The binder, a nanobody, covered an exposed loop on a putative zinc-binding protein from Pseudodesulfovibrio, along with parts of the neighboring helices and a strand.

Target sequence: MAGDPKFAKLIFSCSGCADVGEIADQTARRLTRDGVGRMFCLASMAAGIEKKIKIAQDADKVLVMDGCPLDCASKTLAAADIPWTARLRMTDQGFDKGESPATPERIDLAADIARKAFES

Starting nanobody: QVQLVESGGGSVQPGGSLRLSCVVSGYTISNLLKGWFRQVPGKGLEWVSGITPRRGITYYADSVKGRFTISQDNAKNTVYLQMNSLKPEDTAMYYCAASEGGYLRTPGYDYWGKGTQVTVSS

A model of the two together, with the target as the first chain:
Amino acid sequence: MAGDPKFAKLIFSCSGCADVGEIADQTARRLTRDGVGRMFCLASMAAGIEKKIKIAQDADKVLVMDGCPLDCASKTLAAADIPWTARLRMTDQGFDKGESPATPERIDLAADIARKAFES
Amino acid sequence: QVQLVESGGGSVQPGGSLRLSCVVSGYTISNLLKGWFRQVPGKGLEWVSGITPRRGITYYADSVKGRFTISQDNAKNTVYLQMNSLKPEDTAMYYCAASEGGYLRTPGYDYWGKGTQVTVSS
Repeated sequence: MAGDPKFAKLIFSCSGCADVGEIADQTARRLTRDGVGRMFCLASMAAGIEKKIKIAQDADKVLVMDGCPLDCASKTLAAADIPWTARLRMTDQGFDKGESPATPERIDLAADIARKAFES
Repeated sequence: QVQLVESGGGSVQPGGSLRLSCVVSGYTISNLLKGWFRQVPGKGLEWVSGITPRRGITYYADSVKGRFTISQDNAKNTVYLQMNSLKPEDTAMYYCAASEGGYLRTPGYDYWGKGTQVTVSS
């Protein structure tokens, strides 16, 4: 069901190694559980897995979420020619790197922001 | 400084064809997401088409799908829009745009041309 390339809403997040990256990752998983979109594999874009890249290129909507200004997820998608329709960076949303553990409250807030960005 | 210069606009009868060109200087198009937008006076910008830099994946608004074709020639640093089966509703100022980012359909592109007029009328 998820991953129908013609009508799929796909979500990409950074790897989540920093606290703000974890917020991006956990938000992507929350939006998937809530049926807003389907979290897709960022690593497959970087690895050049052609079947996955084609699915991502054919998606109706793409949300990319980075944790910090390094923009690793966005740069990974750009390198694979995956355009996006919405983009967020957690450090632009009031989450300071190193001071923003991925608590349920922060993930709730990030999910609300991301849902609005994805629907606009 | 990056400049985008459109050409190829003009007047044509319904059912006719035009080919727009957008020559880019000051940057190579092989690193840019390129797009075409159009605007009727008094209305907002409408995204028409886009092409990705590395694999050349093309995207079209529903209103032009099947009639318009975007392409790029990296050797000439040029982006094209072939417009076939033109309708009066296609009358607009057409803008070439380019982005270092990955936004496809929004006017958040980094570089814009000044536009070329396309008029479709009897």

All structures and binding effects described here, however plausible, were computed rather than measured. Numbering is sequential along each chain and follows no antibody scheme. Each round edited the incumbent, the best design so far.

## Round 1: I57V + S99L

In the binder, Ile57 of CDR2 lay against target Gln57, while Ser99 of CDR3 had no lasting target contact. The pair was computed to be strongly unfavorable. No reliable complex emerged, leaving the cause unclear.

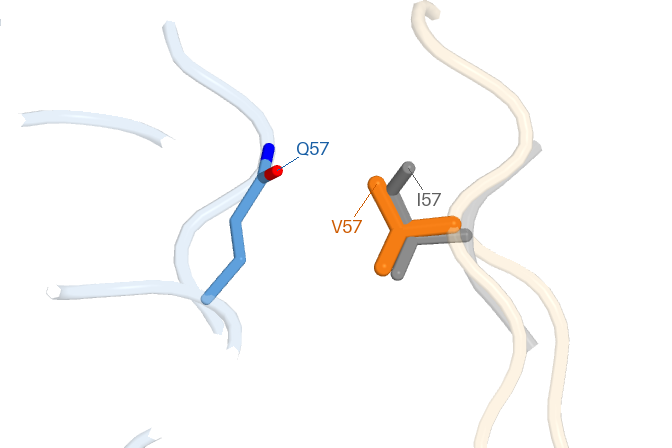
I57V beside target Gln57, with the old side chain gray, the new one orange and target residues blue. Throughout, dashed lines are the polar contacts of just the one model drawn; a bond that most other predictions lack is treated as absent in the text.

## Round 2: G102Y

Binder Gly102 in CDR3 made only a backbone-to-backbone hydrogen bond with target Trp84. The tyrosine variant was predicted to bind better and became the incumbent. Tyr102 kept that bond, nestled against target Ala78, Asp81, Pro83 and Trp84, and hydrogen-bonded to Asp81 and the Ala78 backbone. Its ring probably covered surface that glycine left bare, with the hydroxyl anchoring its tip.

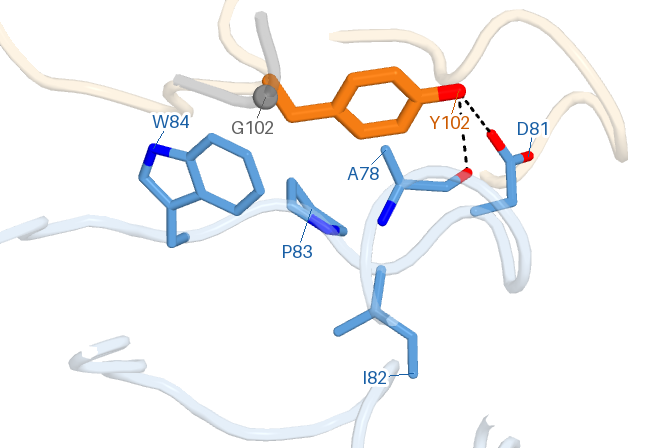
G102Y among target Ala78, Asp81, Pro83 and Trp84.

## Round 3: Y102N + R105K

Binder Tyr102 spanned the target loop, and Arg105 hydrogen-bonded to the backbone of target Asp60. The modelled interaction got weaker. Asn102 bonded to the target's Ile82 backbone but lost Asp81 and Pro83, while Lys105 found no steady partner. Losing the ring plausibly mattered, though neither edit was isolated here.

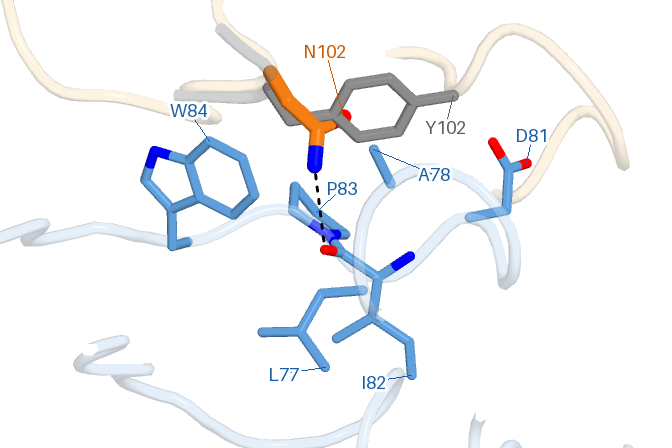
Y102N near target Ala78, Asp81, Ile82 and Trp84.

## Round 4: L33E + Y103R

Binder Leu33 in CDR1 touched target Pro83, and Tyr103 rested on target Trp84 and Arg87. The calculation strongly disfavored the edits and gave no dependable pose. New charges may have suited these largely nonpolar contacts poorly.

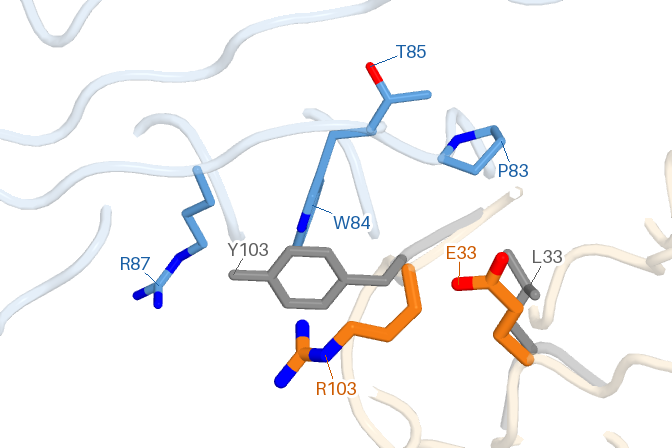
L33E + Y103R laid onto the earlier pose, with target Pro83, Trp84, Thr85 and Arg87.

## Round 5: R54A + Y102R

Binder Arg54 contacted target Ala78, Ala79 and Asp81, beside the patch under binder Tyr102. This variant was predicted to bind far worse and could not be placed reliably. Replacing both side chains may have undone the grip around target Asp81.

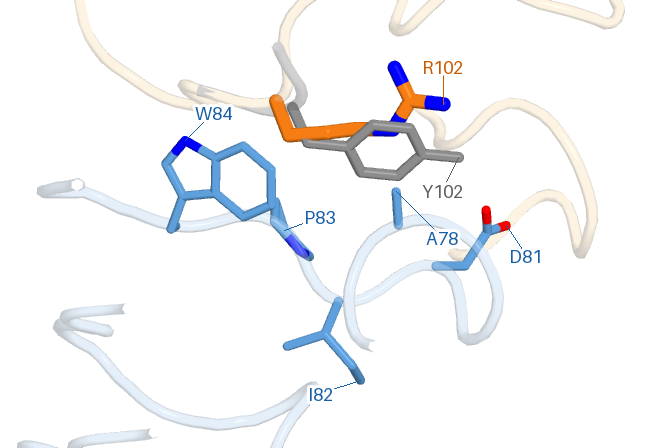
Y102R with target Ala78, Asp81, Pro83 and Trp84.

## Round 6: S99T + Y102G

Binder Ser99 had no stable partner, whereas Tyr102 lay across the target loop. The combination was computed to be unfavorable. Thr99 stayed out of contact, and Gly102 retained only the backbone bond to target Trp84. Undoing round 2 was the likeliest cause.

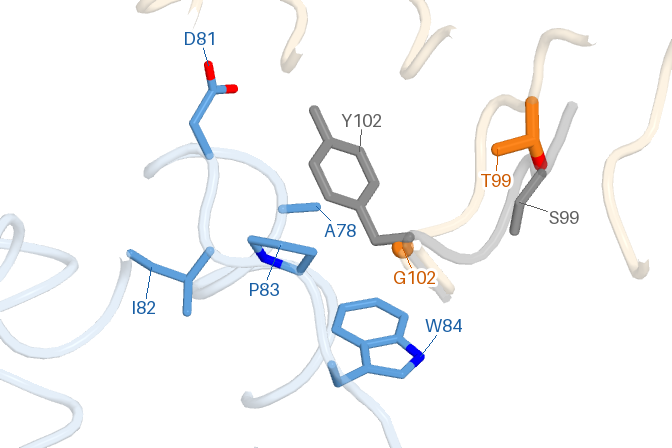
S99T + Y102G with target Ala78, Asp81, Pro83 and Trp84.

## Round 7: R105K

Binder Arg105, bonded to the backbone of target Asp60, was now edited alone. Predicted binding was essentially unchanged, and the incumbent stayed. Lys105 only grazed Asp60, suggesting that the bond was dispensable and that Y102N drove the loss in round 3.

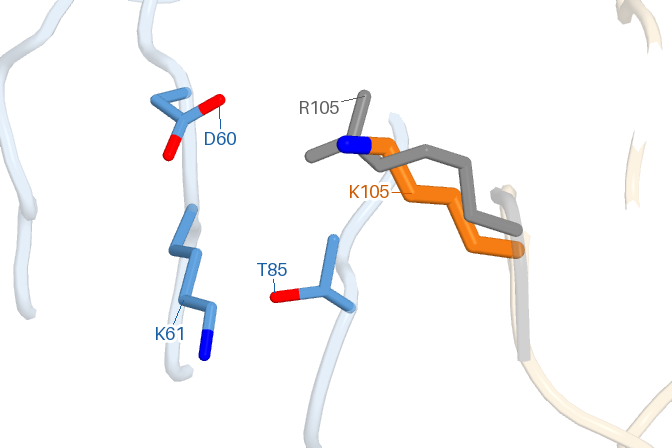
R105K near target Asp60, Lys61 and Thr85.

## Round 8: R54H

Binder Arg54 hydrogen-bonded to the target's Ala78 backbone and also engaged Ala79 and Asp81. Histidine was disfavored by the calculation. It held only Asp81, and binder Leu33 and Thr52 slipped off target Pro83. A short, mostly neutral ring may suit this helix end less than a flexible, positive chain.

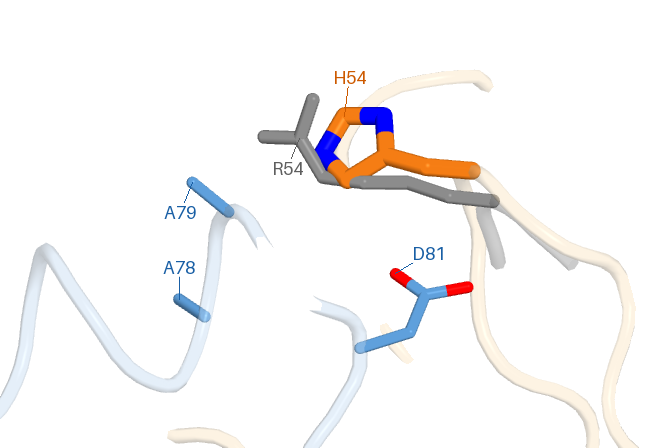
R54H beside target Ala78, Ala79 and Asp81.

## Round 9: I57N + R105K

Binder Ile57 leaned on target Gln57, and Arg105 reached the backbone of target Asp60. The modelled interaction got stronger, and both edits were carried forward. Asn57 still met Gln57, Lys105 moved to target Thr85, and binder Tyr103 gained target Thr85 and Ala86, though some contacts elsewhere lapsed. Since R105K alone was neutral, I57N probably contributed, perhaps by giving glutamine a polar neighbor.

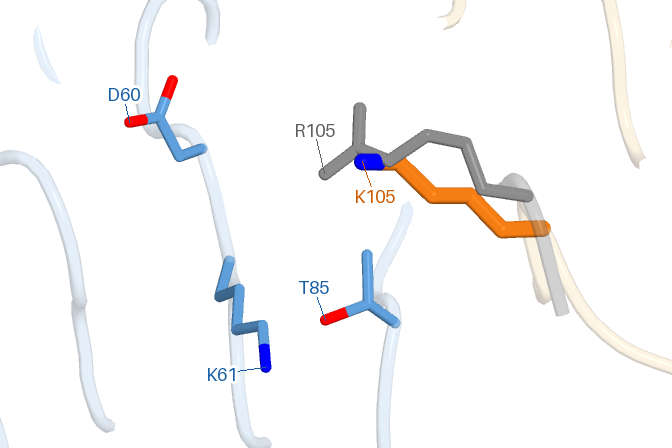
R105K with target Asp60, Lys61 and Thr85.

## Round 10: R54K + S99N

By now binder Arg54 touched only target Asp81, and Ser99 still lacked a partner. The calculation favored the pair, making this the new incumbent. Lys54 kept the same contacts, including a hydrogen bond from its backbone, and Asn99 made no steady ones. Binder Thr52 regained packing against Asp81, while contacts with target Thr85 and Ala86 disappeared. These shifts did not clearly explain the gain.

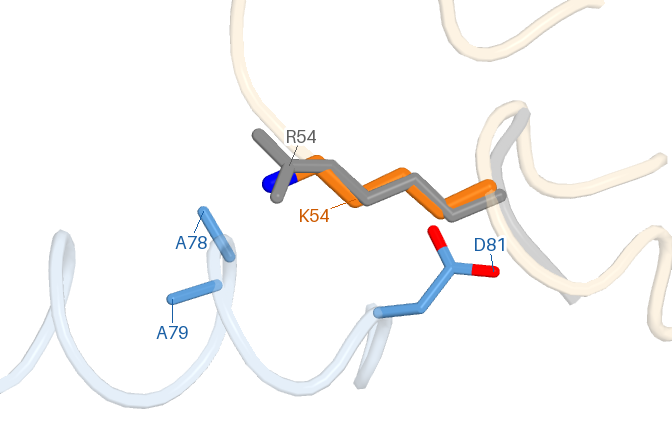
R54K beside target Ala78, Ala79 and Asp81.

## Round 11: N57S + G101F

Binder Asn57 sat against target Gln57, and Gly101 skimmed target Trp84. The variant was predicted to bind worse. Ser57 gained a hydrogen bond to Gln57, as did the Phe101 backbone to Trp84, so the new contacts offered no clear explanation.

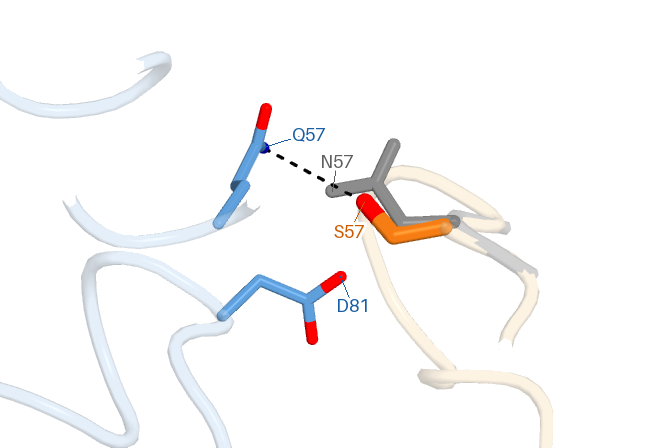
N57S near target Gln57 and Asp81.

## Round 12: N31T + G101S

Binder Asn31 in CDR1 lay outside the interface, and Gly101 at its edge by target Trp84. The modelled interaction held level, and neither edit was kept. Thr31 and Ser101 were just as peripheral, which probably explained the tolerance.

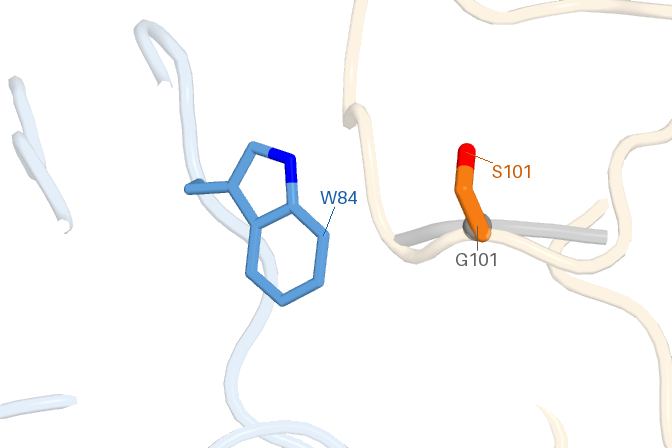
G101S beside target Trp84.

## Round 13: T52Y

Binder Thr52 in CDR2 hydrogen-bonded to target Asp81 and fitted against both it and Pro83. Tyrosine here was computed to be highly unfavorable, with no credible bound arrangement. The large ring probably could not fit where threonine had tucked against the loop.

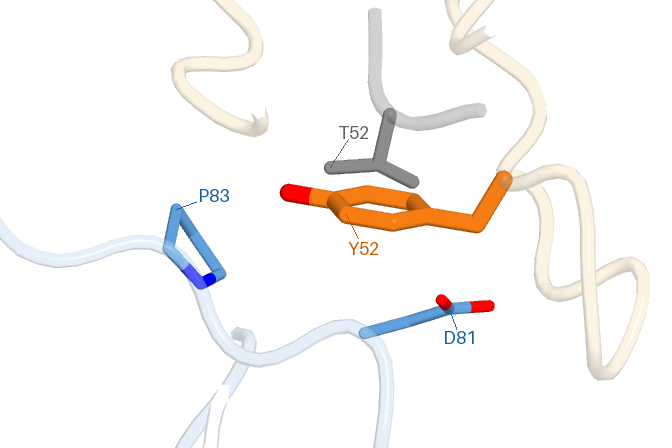
T52Y with target Asp81 and Pro83.

## Round 14: N31T + L33V

Binder Asn31 had no regular partner, and Leu33 now only brushed target Pro83. The calculation showed no real preference, so the incumbent remained. Neither new residue held a target contact, suggesting that leucine's light touch contributed little.

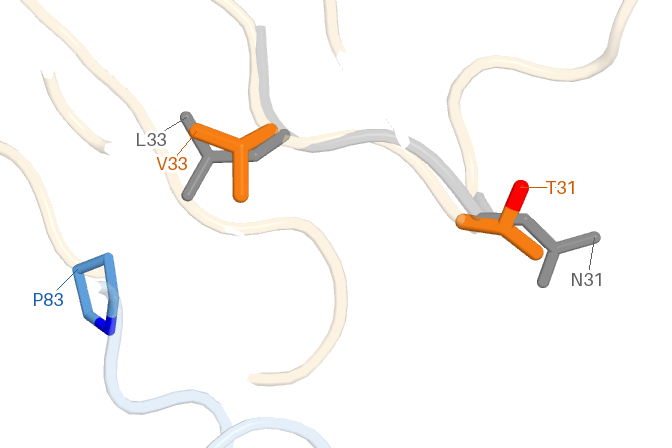
N31T + L33V with target Pro83.

## Round 15: T28D + L33V

Binder Thr28 sat off the interface in CDR1, with Leu33 on the fringe of target Pro83. Predicted binding hardly moved, and the edits were dropped. Asp28 and Val33 stayed clear of the target, so the added charge was presumably too remote to matter.

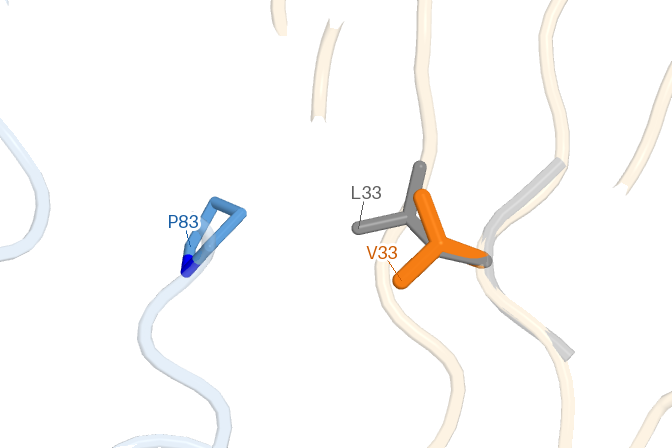
L33V near target Pro83.

## Round 16: N31T + P107L

Neither Asn31 nor Pro107 of the binder consistently touched the target. The edits were computed to be neutral and were not retained. Both replacements remained out of contact. Binder Lys105 gained a salt bridge to target Asp60, apparently to little effect.

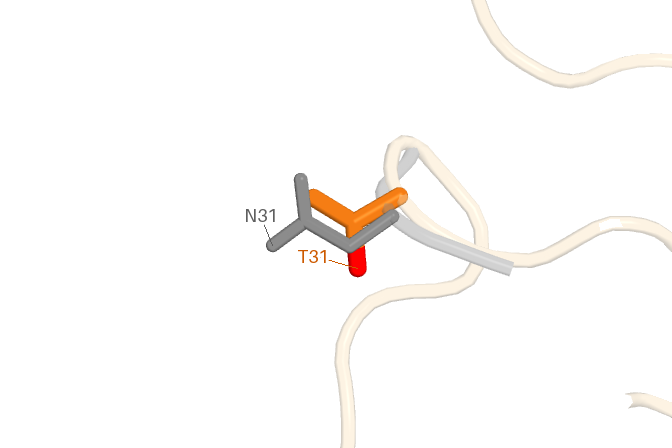
N31T, with no target residue close enough to draw.

## Round 17: G101S

Binder Gly101, in glancing contact with target Trp84, was edited alone. The variant was predicted to bind about as well as the incumbent, which stayed. Ser101 likewise scarcely reached Trp84, suggesting room for a small side chain but no use for one.

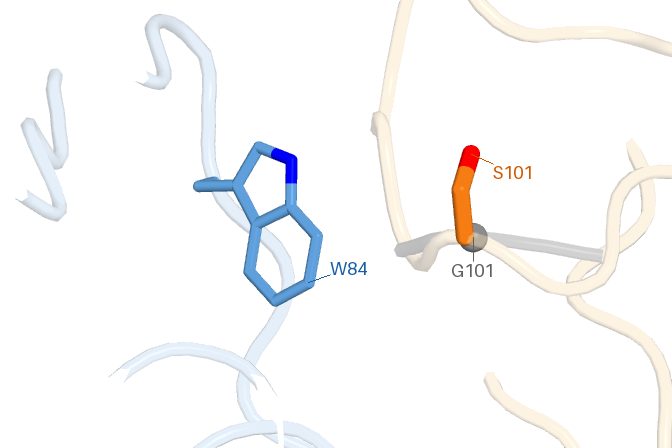
G101S next to target Trp84.

## Round 18: Y59G + Y102W

Binder Tyr59 in CDR2 bonded to the target's Gln57 backbone and lay against Gln57 and Pro83, while binder Tyr102 covered the loop. The modelled interaction got much weaker, and no trustworthy pose remained. Glycine removed a ring, and tryptophan added bulk without tyrosine's hydroxyl; either could have been responsible.

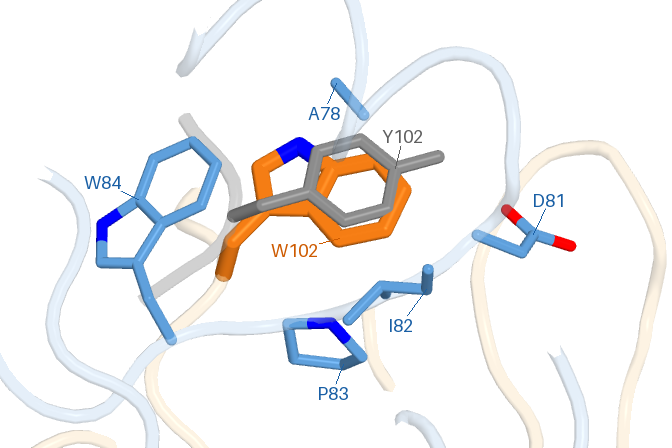
Y102W among target Ala78, Asp81, Pro83 and Trp84.

## What the predictions favored

The best design came from round 10 and carried R54K + I57N + S99N + G102Y + R105K. It was predicted to bind far better than the starting nanobody, with a confidently modelled interface.

Final sequence: QVQLVESGGGSVQPGGSLRLSCVVSGYTISNLLKGWFRQVPGKGLEWVSGITPKRGNTYYADSVKGRFTISQDNAKNTVYLQMNSLKPEDTAMYYCAANEGYYLKTPGYDYWGKGTQVTVSS

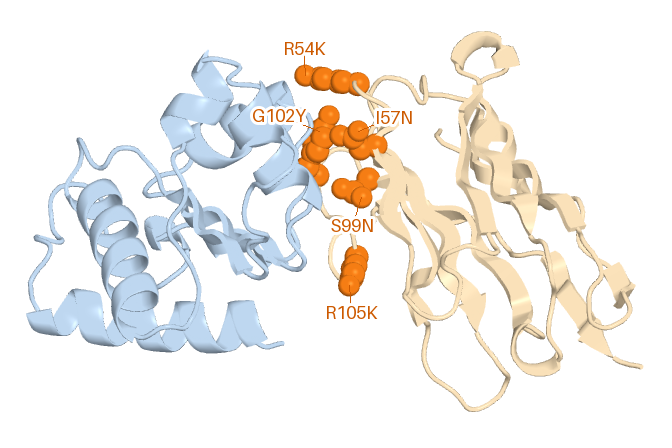
The final complex, with the target pale blue, the binder pale orange and side chains that differ from the start as orange spheres.

The predictions favored a binder that gripped the target loop from Asp81 to Trp84 with both CDR2 and CDR3. In CDR3, that meant tyrosine at 102, combining ring packing with hydrogen bonds. The backbones of binder Tyr102 and Leu104 paired with target Trp84, and binder Tyr103 rested on target Trp84 and Arg87.

In CDR2, the preferred set was a small, hydrogen-bonding threonine at 52, a flexible, positive side chain at 54 and probably a polar asparagine at 57. Binder Arg55 formed a salt bridge with target Glu50, and binder Tyr59 spanned target Gln57 and Pro83, though neither was tested alone.

Edits at binder positions 28, 31 and 107 offered no predicted gain. The calculations argued against bulk at 52, histidine at 54 and, on the evidence of paired edits only, a charge at 33 or replacement of the tyrosines at 59, 102 and 103.